Mutations in a nanobody designed against YabP

The site considered here on YabP, a sporulation protein from a Bacillota bacterium, poses a mixed chemical problem. Its strands and adjoining loops place nonpolar side chains beside charged ones and exposed backbone groups, so a binder has to cover the former without leaving the latter buried and unpaired.

Target sequence: MLDDRKRVSTPFQHKLTITEREAVVVDGVNNVESFDDQEVILETTSGMLILHGREFHIKQLNLDQGNLIIEGYVMGLEYAEEMGKKARGFLERLFK

Starting nanobody (VHH): QVQLVESGGGSVQAGGSLRLSCAASGSTSGVLLLGWFRQAPGKEREGVAALAPLLGKTYYANSVKGRFTVSLDNAKNTVYLQMNSLKPEDTALYYCAASTELPARPLSPSLYGYWGQGTQVTVSA

Backbone model:
Amino acid sequence: MLDDRKRVSTPFQHKLTITEREAVVVDGVNNVESFDDQEVILETTSGMLILHGREFHIKQLNLDQGNLIIEGYVMGLEYAEEMGKKARGFLERLFK
Amino acid sequence: QVQLVESGGGSVQAGGSLRLSCAASGSTSGVLLLGWFRQAPGKEREGVAALAPLLGKTYYANSVKGRFTVSLDNAKNTVYLQMNSLKPEDTALYYCAASTELPARPLSPSLYGYWGQGTQVTVSA
């Protein structure tokens, strides 16, 4: 028996593409939690994503489609399961 | 197309206040950064204040911190620059600008794609 009676539109699939460590395309973005030239924190459909680097610049953001294009030099990235201000403070202590 | 129209400029004595307005019209979707710039005769255009509404962040040049406040009325699509404690060195043509990008340096004029025609502010001693 096929139990496929209801399909709900799925959220955008999360995808991260880094080209030459200088261009970052992110799909599945729900919100930009924090942004400056050295750190980007994103709420994604697959968790909180933290980018570390230099000279970050948002080239395009479309939250209706969950798409974000960033230029800048990527030095690191991490995913975290906790969201919000307190999760960010916790992560900052861990990554000092 | 995004159109920006400044108003509220004028002449004022030192110590006085002015509020500049910038009405945005046209297609404003995708704007990430709204800024105020100024240019005095013989000087390069410089960033004064900027606002990134999505992040809830404001940015100010050191020369205006504590005296100027940038704000946005989303219902009216209007950006304000409240200028208090004005000094003669604040005399300049003030421009409103918008960007669909969020650069590392939000007060840099080179990354803003939409500009108003400017409004003159003159501060006399």

Residues are numbered sequentially along each chain rather than by an antibody convention. All structures and binding changes come from a computational model, not from observation.

The nanobody initially sets L32 of CDR1 against target I58 and L61, while CDR2 reaches target F35 and L63, and CDR3 meets F35 and the stretch from E55 to K59. Each trial mutates the template, meaning the best design so far. Mutated residues always belong to the binder.

(1) L102→I/A104→T/R105→G alters CDR3. L102 packs against target F35 and I58 and shares a backbone hydrogen bond with I58, A104 rests on target E55, and R105 only grazes E55. The predicted effect on binding is an impairment, and the template is kept. I102 preserves the leucine's contacts, T104 adds target D37, and G105 has no steady partner. The contacts do not explain the loss, although β-branched side chains and a flexible glycine might unsettle the loop.

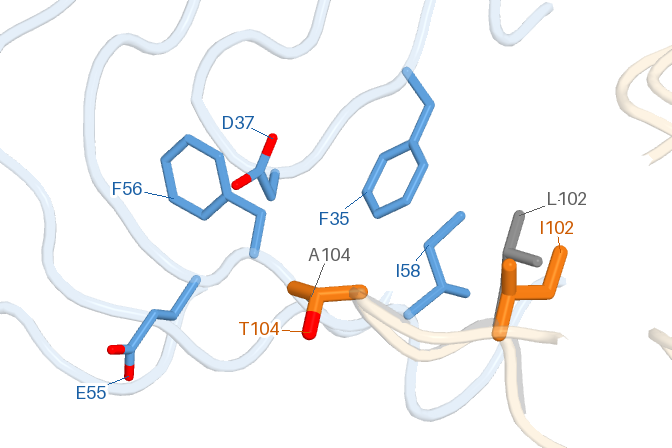
L102→I and A104→T, with old side chains in gray, new ones in orange, and target residues including F35, D37, E55 and I58 in blue. Here and below, any dashes link polar atoms that lie close in one sampled model; some don't hold up in repeat predictions, and the text doesn't count them.

(2) Here E101→M/L111→S is examined. E101 in CDR3 packs against target H57 and K59, with a hydrogen bond to the first and a salt bridge to the second; L111 also leans on H57. Predicted binding is greatly diminished, and the model cannot place the variant with confidence. Methionine cannot replace the carboxylate's polar interactions, and serine offers H57 less cover, so either mutation could be responsible.

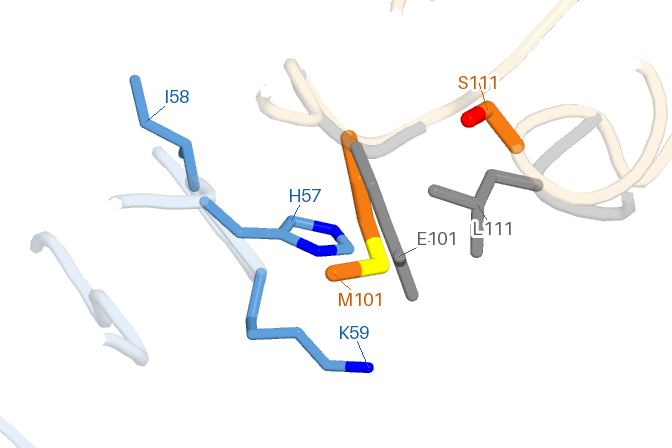
E101→M and L111→S laid onto the template's pose, beside target H57, I58 and K59.

(3) L32→K/L55→D/E101→D touches all three CDRs. L32 covers target I58 and L61, L55 covers target F35, and E101 bridges target H57 and K59. The computed annotation is strongly affinity-reducing, with no reliable pose. Two charges replace leucines that faced nonpolar surface, a likely desolvation cost. Aspartate retains the charge at 101 but may be too short to reach both partners.

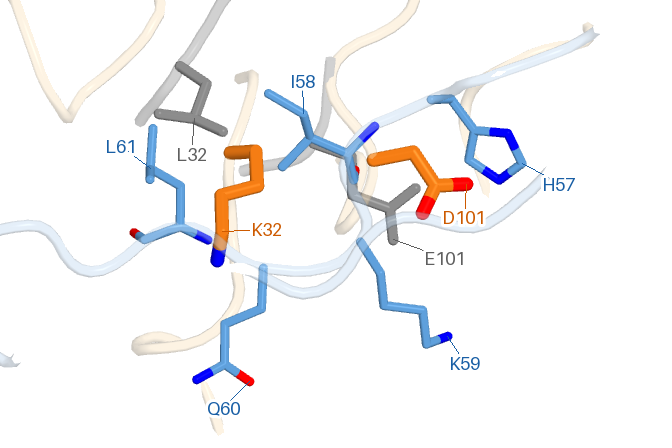
E101→D and L32→K near target H57, I58, K59 and L61.

(4) E101→A/L102→I/L111→M replaces the glutamate paired with target H57 and K59, the leucine on target F35 and I58, and the leucine beside H57. Modelled engagement of the target wanes sharply, leaving no dependable bound structure. Since I102 was compatible with a pose in trial 1, removal of the carboxylate is the stronger suspect, although M111 may contribute.

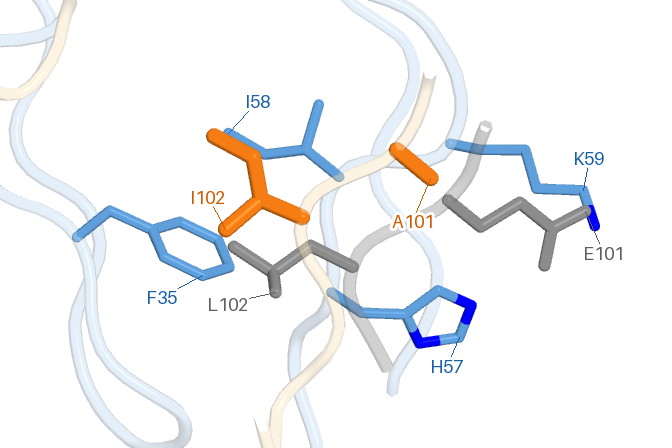
L102→I and E101→A with target F35, H57, I58 and K59.

(5) L55→I/S108→K changes the CDR2 leucine that packs against target F35 and a CDR3 serine with no steady target contact. The calculations indicate that the pair favors complex formation, and it becomes the template. I55 keeps F35 and also reaches target V32, while K108 stays clear of the target. Branching closer to the backbone may suit this nonpolar patch, but an indirect effect of the lysine cannot be excluded.

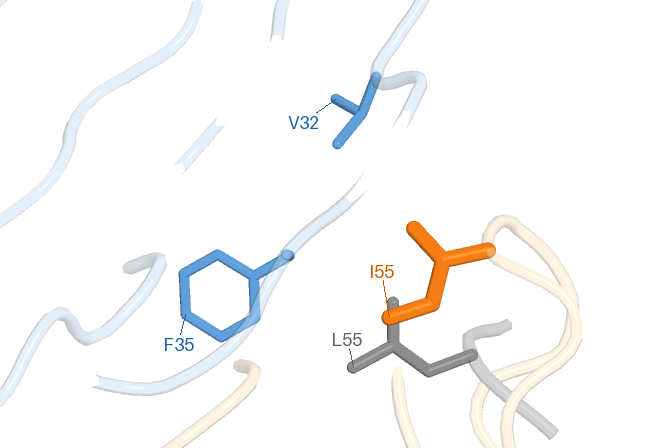
L55→I beside target V32 and F35.

(6) L102→Y/A104→Y introduces aromatic rings where leucine meets target F35 and I58 and alanine meets target E55. This form is predicted to grip the target far less tightly and has no trustworthy pose. Both tyrosines are larger than the residues they replace, and crowding could push CDR3 away from its backbone hydrogen bond with I58.

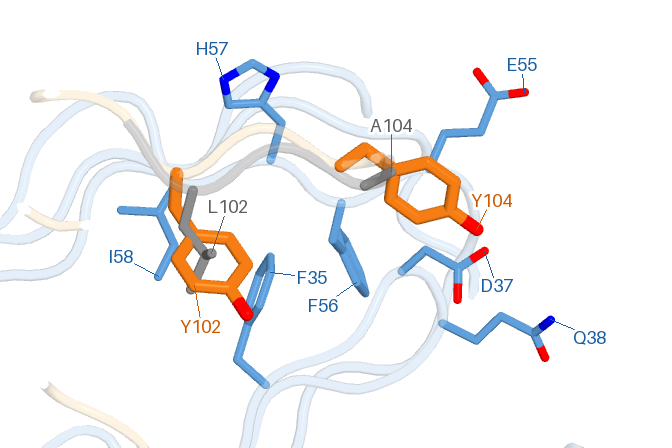
L102→Y and A104→Y laid onto the template's pose, among target residues including F35, D37, E55 and I58.

(7) L54→F/L102→N replaces two leucines. In the current template, L54 of CDR2 lies against target V32 and L61, and L102 against target F35 and I58. A severe impairment is predicted, and no convincing complex emerges. Asparagine is close to leucine in size but would put a polar amide against nonpolar side chains. The phenylalanine may also be too bulky, and the two effects cannot be separated.

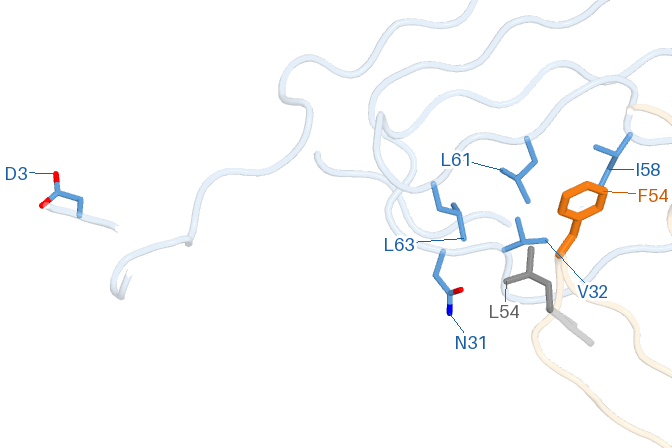
L54→F amid target residues including V32, I58, L61 and L63.

(8) P103→S/P106→R removes two CDR3 prolines, the first packed against target H57 and the second without a steady partner. Computed binding is enhanced, and both mutations enter the template. S103 still touches H57 and R106 makes no steady contact, but the pose shifts. I55 gains target S34, A104 moves from target E55 to D37, and binder K57 loses its hydrogen bond to the backbone of target F35. Releasing the proline constraints plausibly lets the loop settle into a better fit.

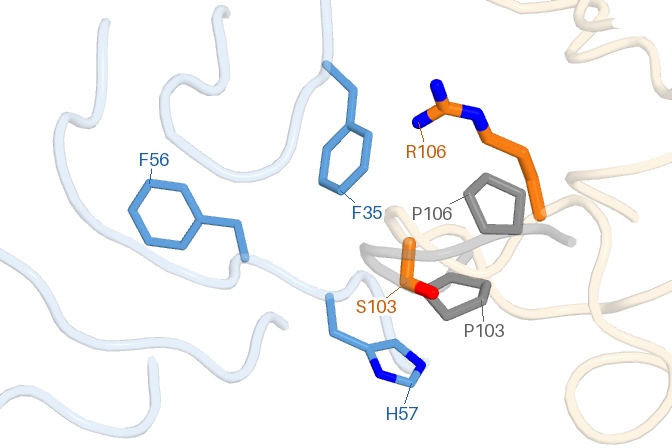
P103→S and P106→R with target F35, F56 and H57.

(9) V31→I/A104→S enlarges a CDR1 valine that has no steady contact and adds a hydroxyl to the alanine on target D37. The predicted annotation is roughly affinity-neutral, so the template stands. I31 reaches target L2 and binder N74 meets target D3, while S104 only brushes D37. These new contacts lie at the target's N-terminus, which may be too mobile to contribute much.

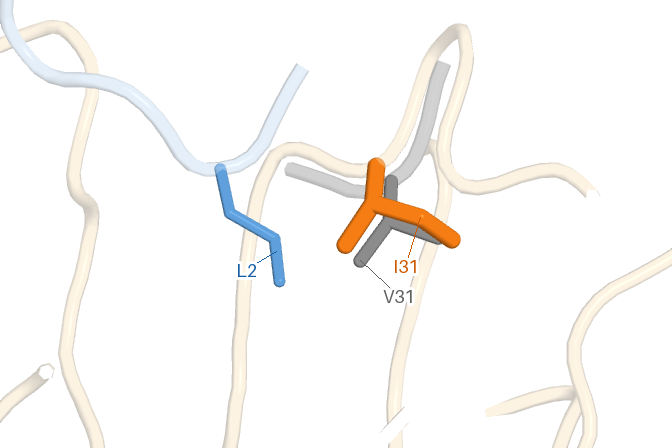
V31→I next to target L2.

(10) E101→Q/A104→V alters the glutamate bonded to target H57 and K59 and the alanine resting on target D37. Predicted engagement falls steeply, and the variant cannot be positioned reliably. Glutamine retains the length and some hydrogen-bonding ability of glutamate but cannot form a salt bridge. That suggests a need for the charge, although valine could also crowd D37.

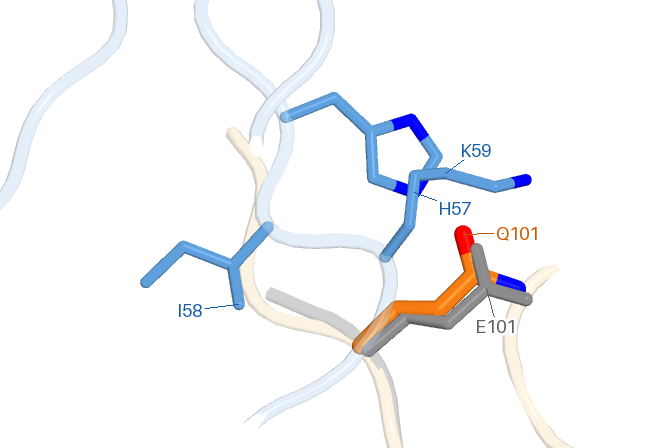
E101→Q laid onto the template's pose, near target H57, I58 and K59.

(11) K57→G/L102→P changes a CDR2 lysine that no longer has a steady target contact, along with the leucine paired to target I58 and packed against F35. The calculations indicate that this strongly disfavors complex formation, and they yield no credible pose. Proline lacks an amide hydrogen and restricts backbone geometry, so it probably disrupts the pairing with I58. Glycine might separately loosen CDR2.

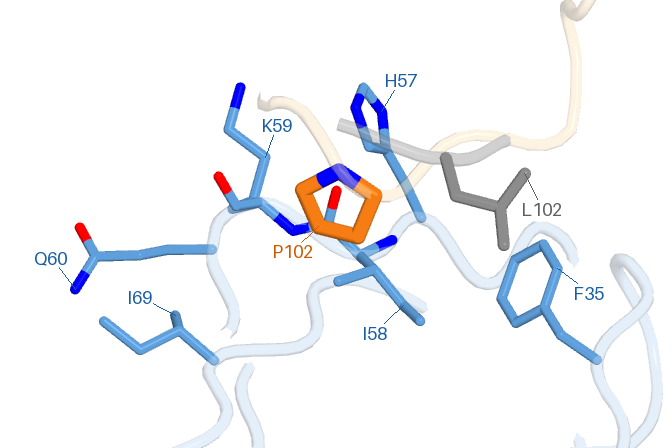
L102→P laid onto the template's pose, with target residues including F35, H57, I58 and K59.

(12) E101→P/L102→M/A104→V replaces the CDR3 residues that meet, respectively, target H57 and K59, F35 and I58, and D37. This form is expected to hold the target much more weakly, and its placement is unresolved. Proline removes the carboxylate and constrains the chain just before the backbone hydrogen bond. With that change and the valine present, little can be concluded about methionine itself.

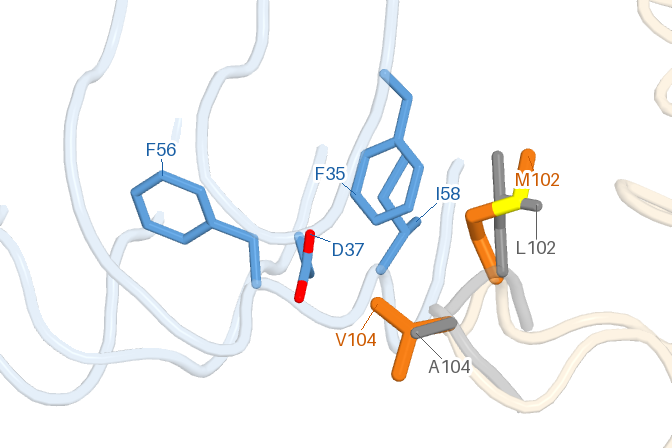
L102→M and A104→V laid onto the template's pose, beside target F35, D37, F56 and I58.

(13) I55→K/L102→V/A104→I acts on CDR2 and CDR3. I55 now lies against target V32 and S34, L102 against target F35 and I58, and A104 against target D37. The model predicts a large impairment and settles on no reliable pose. Lysine brings a charge next to V32, valine shortens the reach toward F35 and I58, and isoleucine adds nonpolar bulk beside an acid. Any of these could be costly.

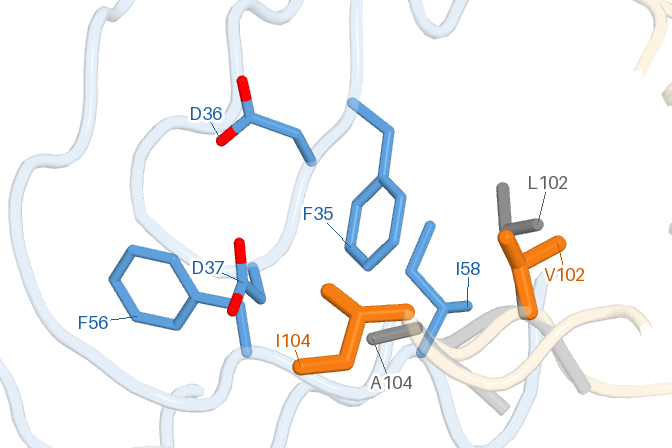
L102→V and A104→I laid onto the template's pose, with target residues including F35, D37 and I58.

(14) Next, A52→E/A104→S/R105→K is examined. Of these, only A104 has a steady target contact, with D37; A52 in CDR2 and R105 in CDR3 have none. Predicted binding is enhanced, and all three mutations are carried forward. S104 packs against D37, while E52 and K105 remain without steady partners. Elsewhere, R106 gains a hydrogen bond to the backbone of target F35 and I55 adds target E33. E101 loses its packing against target H57 but keeps the hydrogen bond. Because S104 also appeared in the neutral trial 9, the gain may depend on E52 or K105 adjusting the loops indirectly.

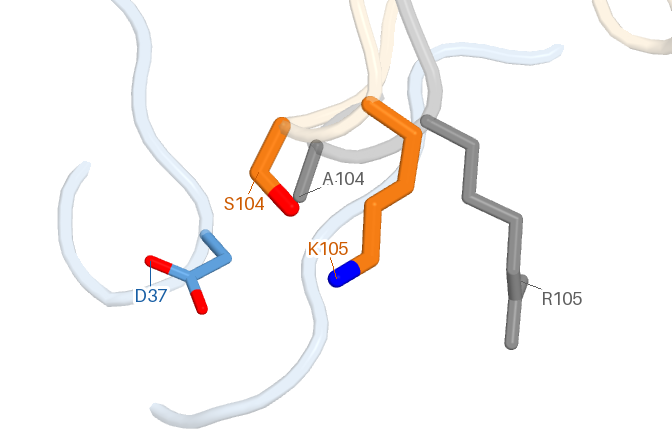
A104→S and R105→K with target D37.

(15) E101→Q/S104→T removes the charge that pairs with target K59, next to the hydrogen bond with H57, and adds a methyl group to the serine on target D37. The computed annotation is strongly affinity-reducing, and no pose is well supported. Threonine at 104 permitted a pose in trial 1, albeit on an earlier template, whereas every variant lacking E101 has lost its pose. The glutamine is therefore the likelier cause.

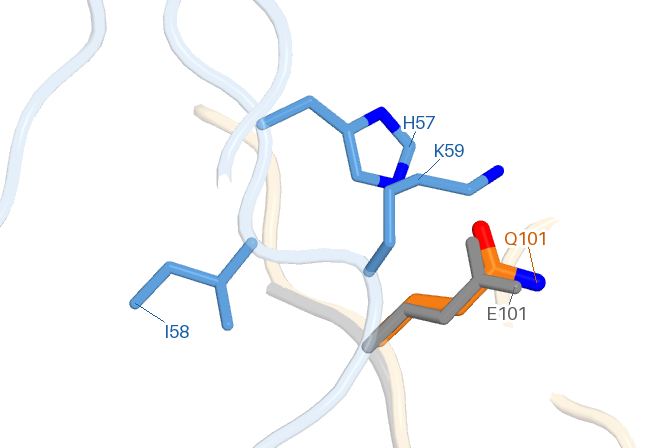
E101→Q laid onto the template's pose, beside target H57, I58 and K59.

(16) L54→V/S104→G shortens two side chains, the leucine now on target L63 and the serine on target D37. Modelled engagement persists essentially unchanged, and the template is retained. V54 touches both target L61 and L63, G104 only skims target F35, D37 and F56, and I55 loses target E33. A smaller aliphatic residue seems adequate at 54, and side-chain contact at 104 may matter little, unless the two effects offset each other.

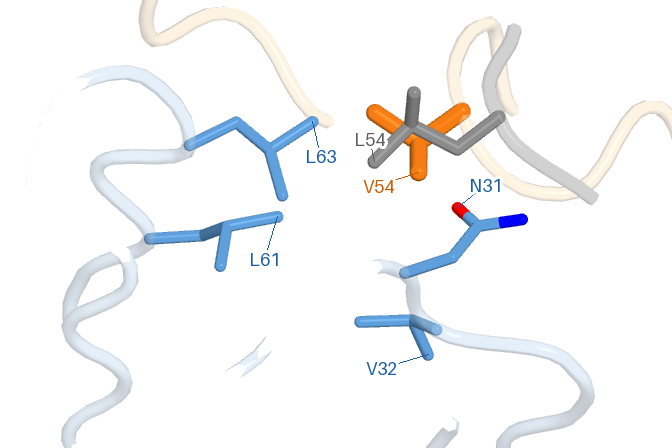
L54→V near target N31, V32, L61 and L63.

(17) I55→L/T100→S/S104→I restores the original leucine at 55 and changes two CDR3 residues. I55 packs along target V32, E33 and S34, T100 lightly touches target I58, K59 and Q60, and S104 rests on target D37. The calculations indicate that the combination strongly disfavors complex formation, so it is not adopted. L55 makes only glancing contact with V32, E33 and F35, S100 grazes K59 alone, and I104 packs against D37. E101 regains its packing against target H57, but R106 loses its hydrogen bond to the F35 backbone. Looser packing at 55 and bulk at 104 are both plausible causes.

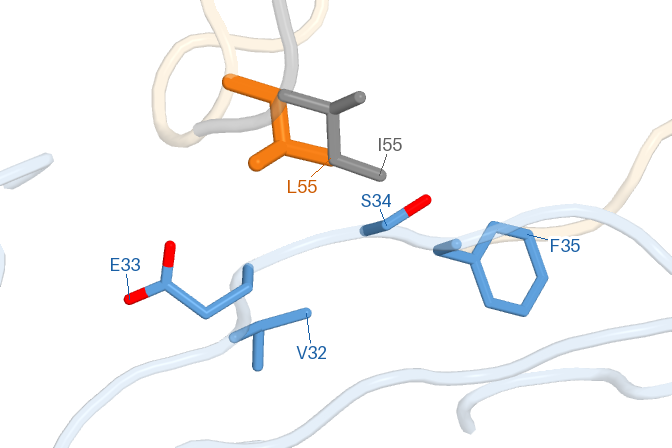
I55→L alongside target V32, E33, S34 and F35.

The best design overall is the template from trial 14, which carries A52→E/L55→I/P103→S/A104→S/R105→K/P106→R/S108→K. It is predicted to bind far better than the starting design, and its interface is modelled with confidence.

Final sequence: QVQLVESGGGSVQAGGSLRLSCAASGSTSGVLLLGWFRQAPGKEREGVAALEPLIGKTYYANSVKGRFTVSLDNAKNTVYLQMNSLKPEDTALYYCAASTELSSKRLKPSLYGYWGQGTQVTVSA

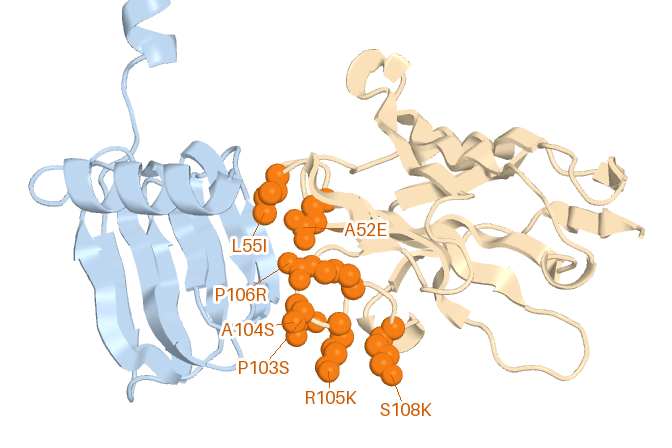
The whole final complex, with the target in pale blue, the binder in pale orange, and side chains that differ from the start as orange spheres.

For this target, the predictions favor a CDR3 anchored by two adjacent residues. Glutamate at binder position 101 pairs with target H57 and K59, and leucine at 102 covers target F35 and I58 while bonding to the I58 backbone. Every variant that replaced either fared much worse, except for a more moderate loss in one containing I102. Mutations always came in groups, so these assignments remain inferences.

Around that anchor, the predictions favor aliphatic side chains: leucine at 32 against target I58 and L61, leucine or valine at 54 against target L63, and isoleucine at 55 along target V32 to S34. They also favor serine at 103 beside target H57 together with arginine at 106, which can bond to the F35 backbone. Position 104, beside target D37, appears to suit a small residue such as serine, alanine or glycine. The changes they argue against are loss or shortening of the acid at 101, replacement of the leucine at 102, charges at 32 or 55, and branched or aromatic bulk at 104.